Scientist: The target is a Fis family transcriptional regulator from Gammaproteobacteria: MKKTHKKIDNQLRQALTNACEEIKDNIEEFAWLTHQVNFEQFPQSLRVSCYFSNSSSLLDATNSGTCAAIGQIIKVHLSKIAITKFDDSKQITFNSED

The starting binder is this nanobody: EVQLVESGGGLVQPGGSLRLSCAASGRTFSTTNMAWFRQAPGQEREFVAGILWKGGLTLYADSVRGRFTNSRDNSKNTLYLQMNSLRAEDTAVYYCAADVGGRGLFNTKPGQYDYWGQGTLVTVSS

A model of the two together, with the target as the first chain:
Amino acid sequence: MKKTHKKIDNQLRQALTNACEEIKDNIEEFAWLTHQVNFEQFPQSLRVSCYFSNSSSLLDATNSGTCAAIGQIIKVHLSKIAITKFDDSKQITFNSED
Amino acid sequence: EVQLVESGGGLVQPGGSLRLSCAASGRTFSTTNMAWFRQAPGQEREFVAGILWKGGLTLYADSVRGRFTNSRDNSKNTLYLQMNSLRAEDTAVYYCAADVGGRGLFNTKPGQYDYWGQGTLVTVSS
């Protein structure tokens, strides 16, 4: 991994960890998130996968606007590390563990 | 029971700013999810911004994201809406609403809120 890509990856991991902690503090049924990235096509290649404990919690969060709020949180945390071209409607998926 | 009183509305030019306040009394403000809605003449109430009581998590309607900032001060039992870069389409009566016991969900439908303020008029006109 290139030295510049390692620095961005470290910042990305910290920002998404902070986002995950804020989400979990507010939304009881939220379980965890993970990301995938190809640094040759960054930031458009960044994909964030969010997980709820079960399908009913995912459905409730989708229908109430809570998933949209999670997307906005992630976008704010990424903006703190100068990642401002993240499209939360296209680059985030919401899933259930069950 | 919760009582809500909005203030801070007025006439402002496009590109201008206003700060709305919603003073809450009655039940403990710090355990109440809060939201701003707005209503233009002849239209239904539209979700603007919401804030959860736990942790202060906020959601914004796409039409205001990046321009409006929702915040709360639990020590003053007050919800704020800072509105920047105002546009003519932001003209509406703005309402504060409360959802006691909202359990970590944002509610963007006005029917999910039992407590409402009287509204404050915001007019954006050149």

Every structure and outcome here is computed, with no lab measurement behind it.

The first design makes L57M and F106I. In the binder's CDR2 loop, Leu57 rests against target Asn26, Ile27 and Ile73, while Phe106 in CDR3 lies on target Thr66 and Ala69. Is the pair harmful or helpful?

Colleague: Very helpful, the prediction says, so both are kept. Met57 retains the leucine's contacts and also reaches target Ala69. Ile106 gives up the ring's packing and a hydrogen bond to target Ser64, but bonds backbone to backbone with Gly65. Flexible methionine and smaller isoleucine may let the loops settle closer, though neither can be credited alone.

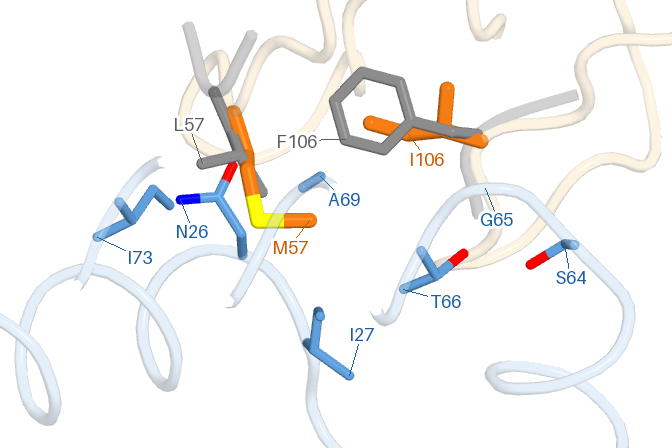
L57M and F106I, with old side chains gray, new ones orange, and target residues including Asn26, Gly65 and Ala69 blue. These views use one predicted model apiece and draw its polar contacts as dashes; the text counts only contacts that most of the models share.

Scientist: Next come L52F, L105M and Q112E. Leu52 in CDR2 touches target Asn26. In CDR3, Leu105 touches target Asp60, and Gln112 has no steady partner. What do these do to the strength of the complex?

Colleague: They are predicted to strengthen it, making this the best design so far. Phe52 adds target Ile27, Thr66 and Ala69, while Met105 spreads over target Ser57, Asp60, Ala61 and Thr66. Binder Lys54 also gains a salt bridge to target Glu28. Broader packing is the likely reason, since Glu112 still makes no steady contact.

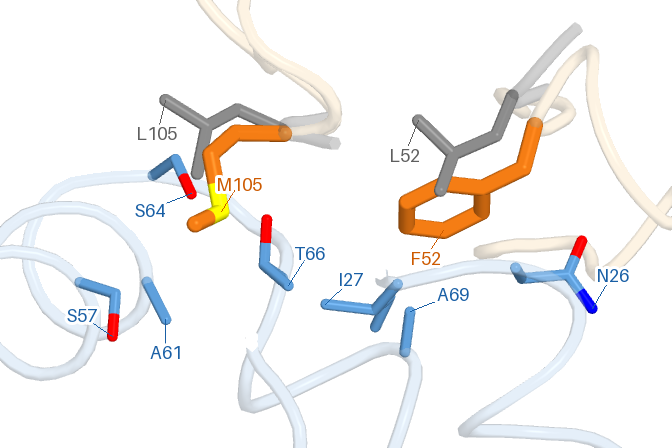
L105M and L52F beside target Asn26, Ile27, Ser57, Ala61 and Thr66.

Scientist: Binder Phe52 and Met57 now share target Ile27 and Ala69, and Ile106 sits on target Gly65. How would binding shift with F52L, M57L and I106F, which restore the starting residues?

Colleague: It would likely weaken greatly. Neither leucine reaches target Ala69, and Phe106 loses the backbone bond to target Gly65. Binder Arg103 gains a salt bridge to target Asp60, but Lys54 loses its own. This suggests that the earlier gains depend on some or all of these positions.

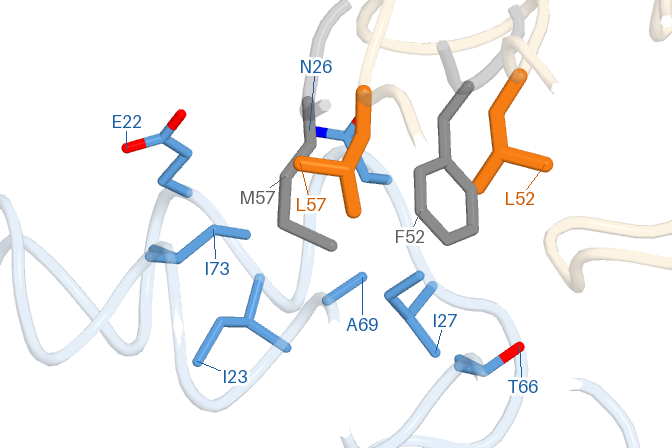
M57L and F52L beside target Ile23, Asn26, Ile27 and Ala69.

Scientist: Leu59 in CDR2 covers target Gly65, Ala68 and Ala69, and Thr108 in CDR3 grazes that glycine. Do L59S and T108K improve complementarity?

Colleague: No, predicted binding worsens sharply, and there is no reliable arrangement from which to read contacts. Serine may be too small and polar to cover that stretch of helix, or the long, charged lysine may fit badly.

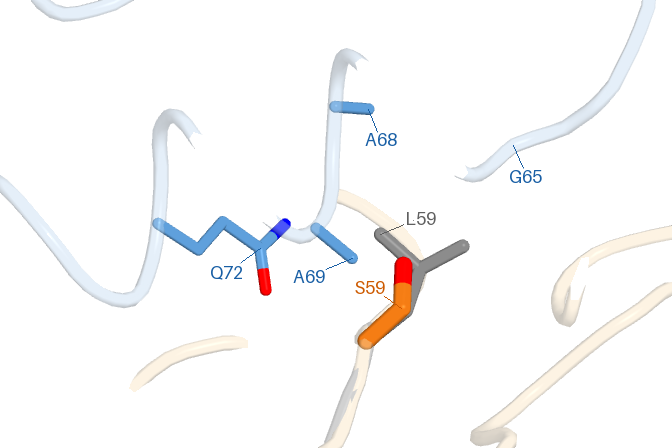
L59S laid onto the earlier pose, near target Gly65, Ala68 and Ala69.

Scientist: F52Y adds a hydroxyl to the ring against target Ile27 and Ala69, and I106T alters the side chain on target Gly65. Is that harmful or helpful?

Colleague: Very harmful, according to the prediction, which cannot place the binder with confidence. Both substitutions put hydroxyls where nonpolar groups were packed, and burying a hydroxyl without a partner is costly. Either could be responsible.

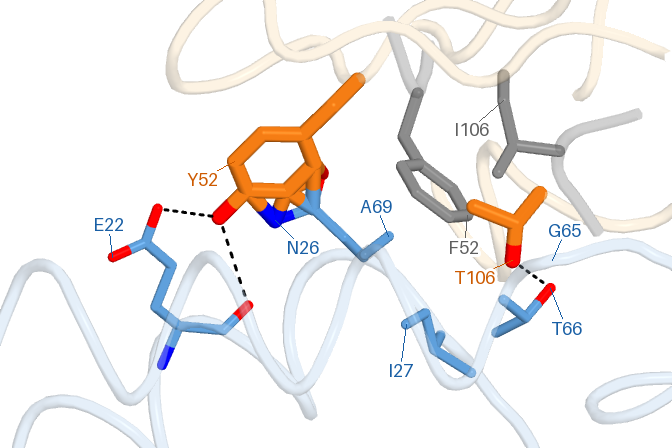
F52Y and I106T beside target Ile27, Gly65, Thr66 and Ala69.

Scientist: Another design pairs F52Y with G56L. Gly56 in CDR2 has a backbone hydrogen bond to target Asn26, which Phe52 also touches. What happens to the strength of the complex?

Colleague: It is expected to fall steeply, and the binding geometry becomes uncertain. Glycine permits backbone turns that leucine resists, so the loop may distort, but the tyrosine is also a suspect.

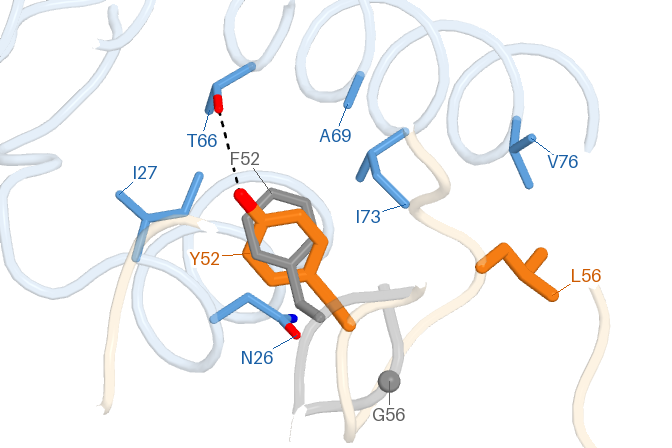
F52Y and G56L beside target Asn26, Ile27, Ala69 and Ile73.

Scientist: Binder Met57 nestles among target Ile23, Asn26, Ile27, Ala69 and Ile73, with Ile106 still on target Gly65. How would binding shift with M57F and I106T?

Colleague: It would probably become much weaker. No trustworthy pose emerges. A rigid ring may not fit where methionine can bend, although the threonine could also account for the loss.

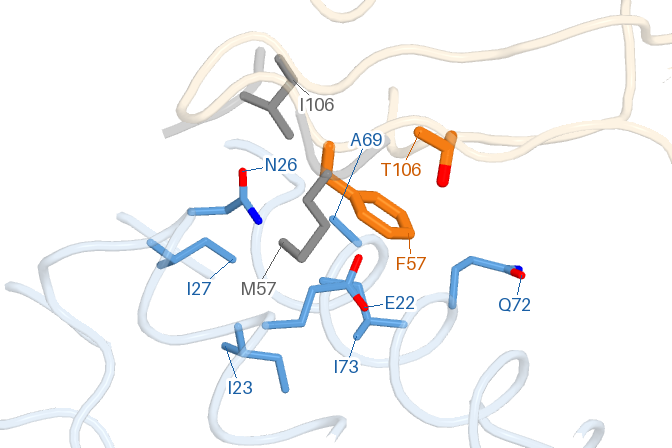
M57F and I106T with target Ile23, Asn26, Ile27, Ala69 and Ile73.

Scientist: Binder Thr108 only brushes target Gly65. Does T108A alone improve the fit?

Colleague: No, modelled binding is far worse. Ala108 gains a backbone bond with target Ser64, and binder Ile106 and Asn107 engage that serine too. However, Phe52 leaves target Ala69, Met105 leaves target Ser57, and the salt bridge from Lys54 breaks. The threonine may hold CDR3 in a shape that suits the wider interface, despite its own faint contact.

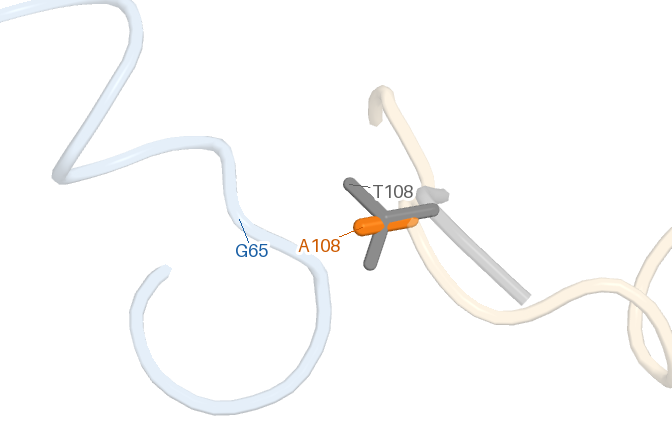
T108A beside target Gly65.

Scientist: M57E changes the methionine among the target's isoleucines, and G104A changes a CDR3 glycine with no lasting target contact. Harmful or helpful?

Colleague: Apparently very harmful to predicted binding, with no dependable placement of the binder. Burying a negative charge among nonpolar side chains is the likeliest problem, though alanine might also restrict the loop.

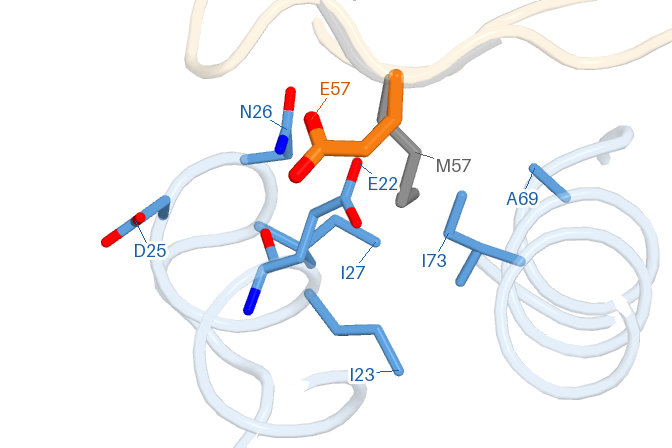
M57E laid onto the earlier pose, near target Ile23, Ile27 and Ile73.

Scientist: Now take F52S, T58E and I106N. Binder Phe52 lies against target Ile27 and Ala69, and Ile106 against target Gly65, while Thr58 in CDR2 skims target Ala69 and Gln72. What do these do to the complex?

Colleague: They weaken it greatly in the prediction, leaving its structure unresolved. Replacing two hydrophobic side chains with polar ones plausibly strips away packing. The glutamate's effect cannot be separated from that.

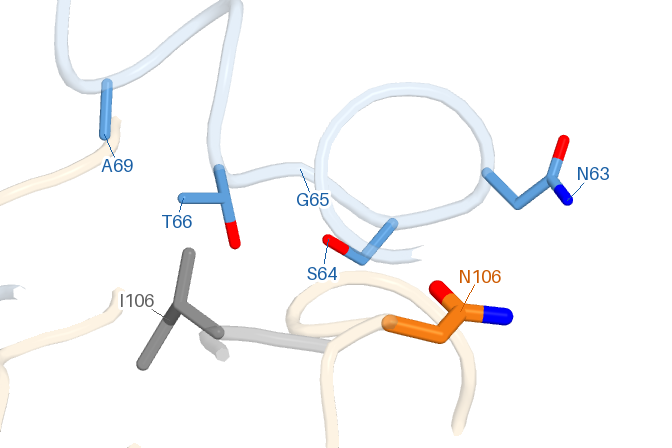
I106N laid onto the earlier pose, near target Ser64, Gly65 and Thr66.

Scientist: How would binding shift if the binder combined G56L and I106T, at the glycine bonded to target Asn26 and the isoleucine on target Gly65?

Colleague: It would likely drop a long way, and the new contacts are uncertain. Every design with either substitution has fared poorly, which fits a need for glycine at one site and a nonpolar group at the other, but neither appears alone.

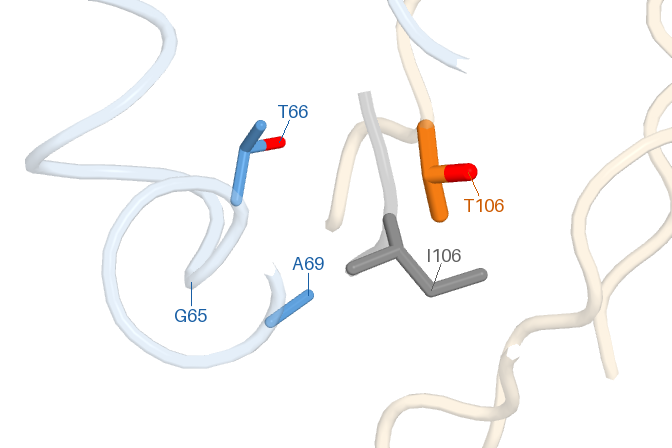
I106T beside target Gly65, Thr66 and Ala69.

Scientist: Lys54 in CDR2 leans on target Asn26 and pairs with Glu28, while binder Met105 spans target Ser57, Asp60, Ala61 and Thr66. Do K54Y and M105K improve complementarity?

Colleague: No, computed binding is much worse, without a convincing pose. Tyrosine cannot keep the salt bridge. Lys105 might seem a good partner for target Asp60, but that surface may prefer methionine's uncharged packing.

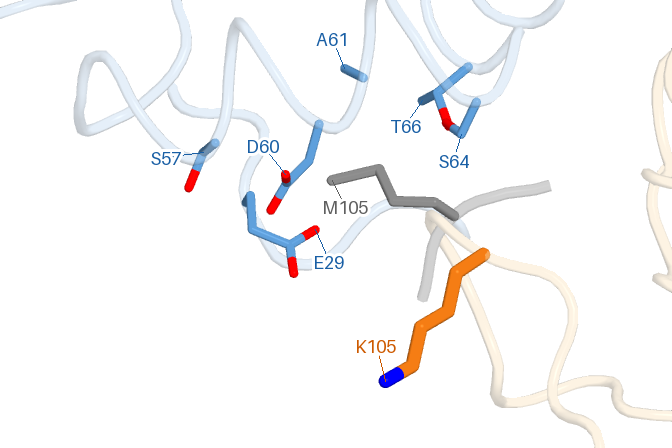
M105K beside target Ser57, Asp60, Ala61 and Thr66.

Scientist: T58S removes a methyl group from the threonine that lightly touches target Ala69 and Gln72. Is it harmful or helpful?

Colleague: Helpful, by the prediction, and this becomes the best design so far. Ser58 keeps the same faint contacts, while Arg103 in CDR3 gains a salt bridge to target Asp60. A subtle loop adjustment is possible, but the local contacts don't explain the gain.

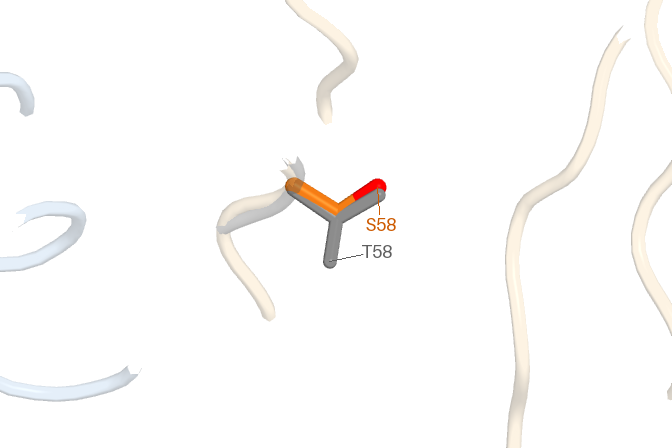
T58S, with no target residue close enough to be drawn.

Scientist: Gly55 in CDR2 has a backbone hydrogen bond to target Asn26, and binder Ile106 bonds with target Gly65 and Thr66. What do G55L and I106L do to the strength of the complex?

Colleague: They are predicted to weaken it severely, and the binder has no clear placement. Losing glycine may strain the CDR2 turn. Leucine keeps position 106 hydrophobic, but its different branching could matter too.

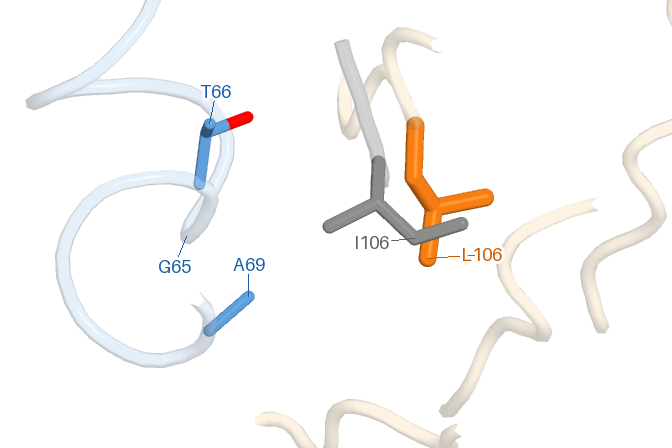
I106L beside target Gly65, Thr66 and Ala69.

Scientist: Thr32 in CDR1 has no steady target contact, and binder Ser58 just skims target Ala69 and Gln72. How would binding shift with T32S and S58P?

Colleague: It would probably strengthen, so both carry forward. Ser32 still lacks a partner, while Pro58 adds a light touch on target Ile73. Proline restricts the backbone and may steady its neighbours Met57 and Leu59, though an indirect effect of Ser32 remains possible.

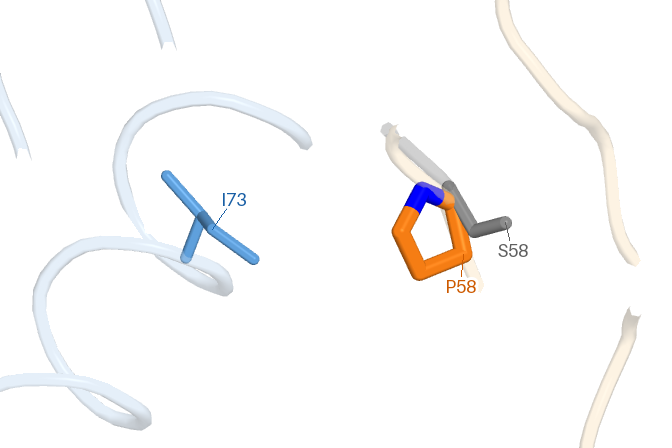
S58P beside target Ile73.

Scientist: Consider G55I, P58L and R103H. Binder Gly55 bonds to target Asn26, Pro58 grazes target Ala69, Gln72 and Ile73, and Arg103 pairs with target Asp60. Does complementarity improve?

Colleague: No, predicted binding is far worse, and the pose is too uncertain to interpret. The design removes a flexible glycine, a backbone restraint and a dependable positive charge, any of which could contribute.

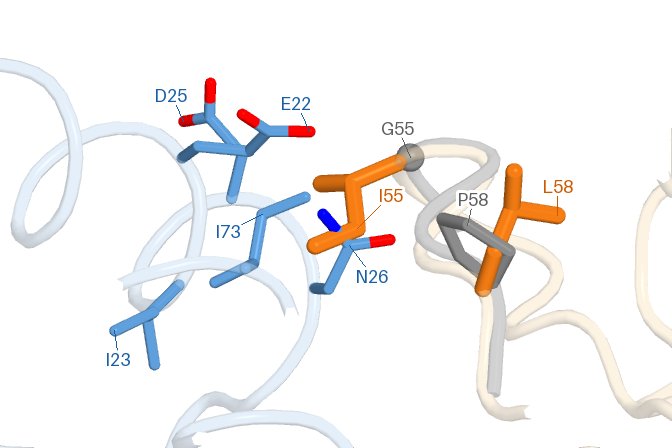
G55I and P58L laid onto the earlier pose, near target Asp25, Asn26 and Ile73.

Scientist: Which design is best overall?

Colleague: The one carrying T32S, L52F, L57M, T58P, L105M, F106I and Q112E. It has a confidently modelled interface and is predicted to bind far better than the start: EVQLVESGGGLVQPGGSLRLSCAASGRTFSTSNMAWFRQAPGQEREFVAGIFWKGGMPLYADSVRGRFTNSRDNSKNTLYLQMNSLRAEDTAVYYCAADVGGRGMINTKPGEYDYWGQGTLVTVSS

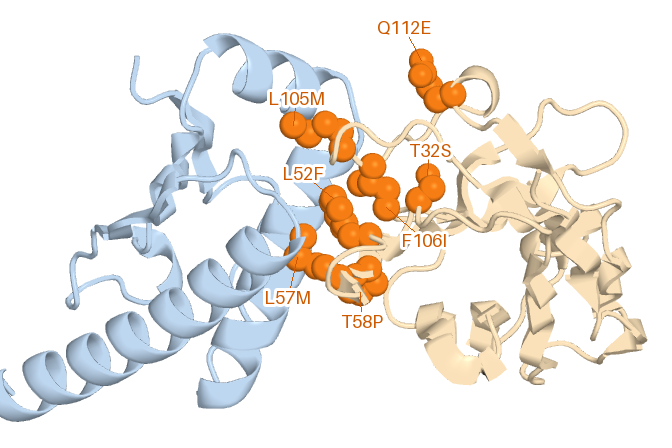
The final complex, with the target pale blue, the binder pale orange and side chains that differ from the start as orange spheres.

Scientist: So what does this target want from a binder?

Colleague: The predictions favor well-fitted hydrophobic side chains in CDR2: phenylalanine at 52 against target Ile27 and Ala69, flexible methionine at 57 among target Ile23, Ile27 and Ile73, and leucine at 59 over target Gly65, Ala68 and Ala69. In CDR3, they favor methionine at 105 along target Asp60 and Ala61, and isoleucine at 106, with its backbone bonded to target Gly65.

Polar contacts surround that core. Binder Gly55 and Gly56 bond to target Asn26, while Lys54 and Arg103 pair with target Glu28 and Asp60. Framework Tyr60 and Arg65 meet target Gln72 and Asp88, though no substitution tests them. The predictions also favor serine or proline at 58 and threonine at 108, perhaps for loop shape.

They disfavor alanine at 108, along with designs that put polar or charged groups into the core, a ring at 57, or bulky residues in place of Gly55 and Gly56. Only T58S and T108A are tested alone, so the other preferences are inferred from combinations.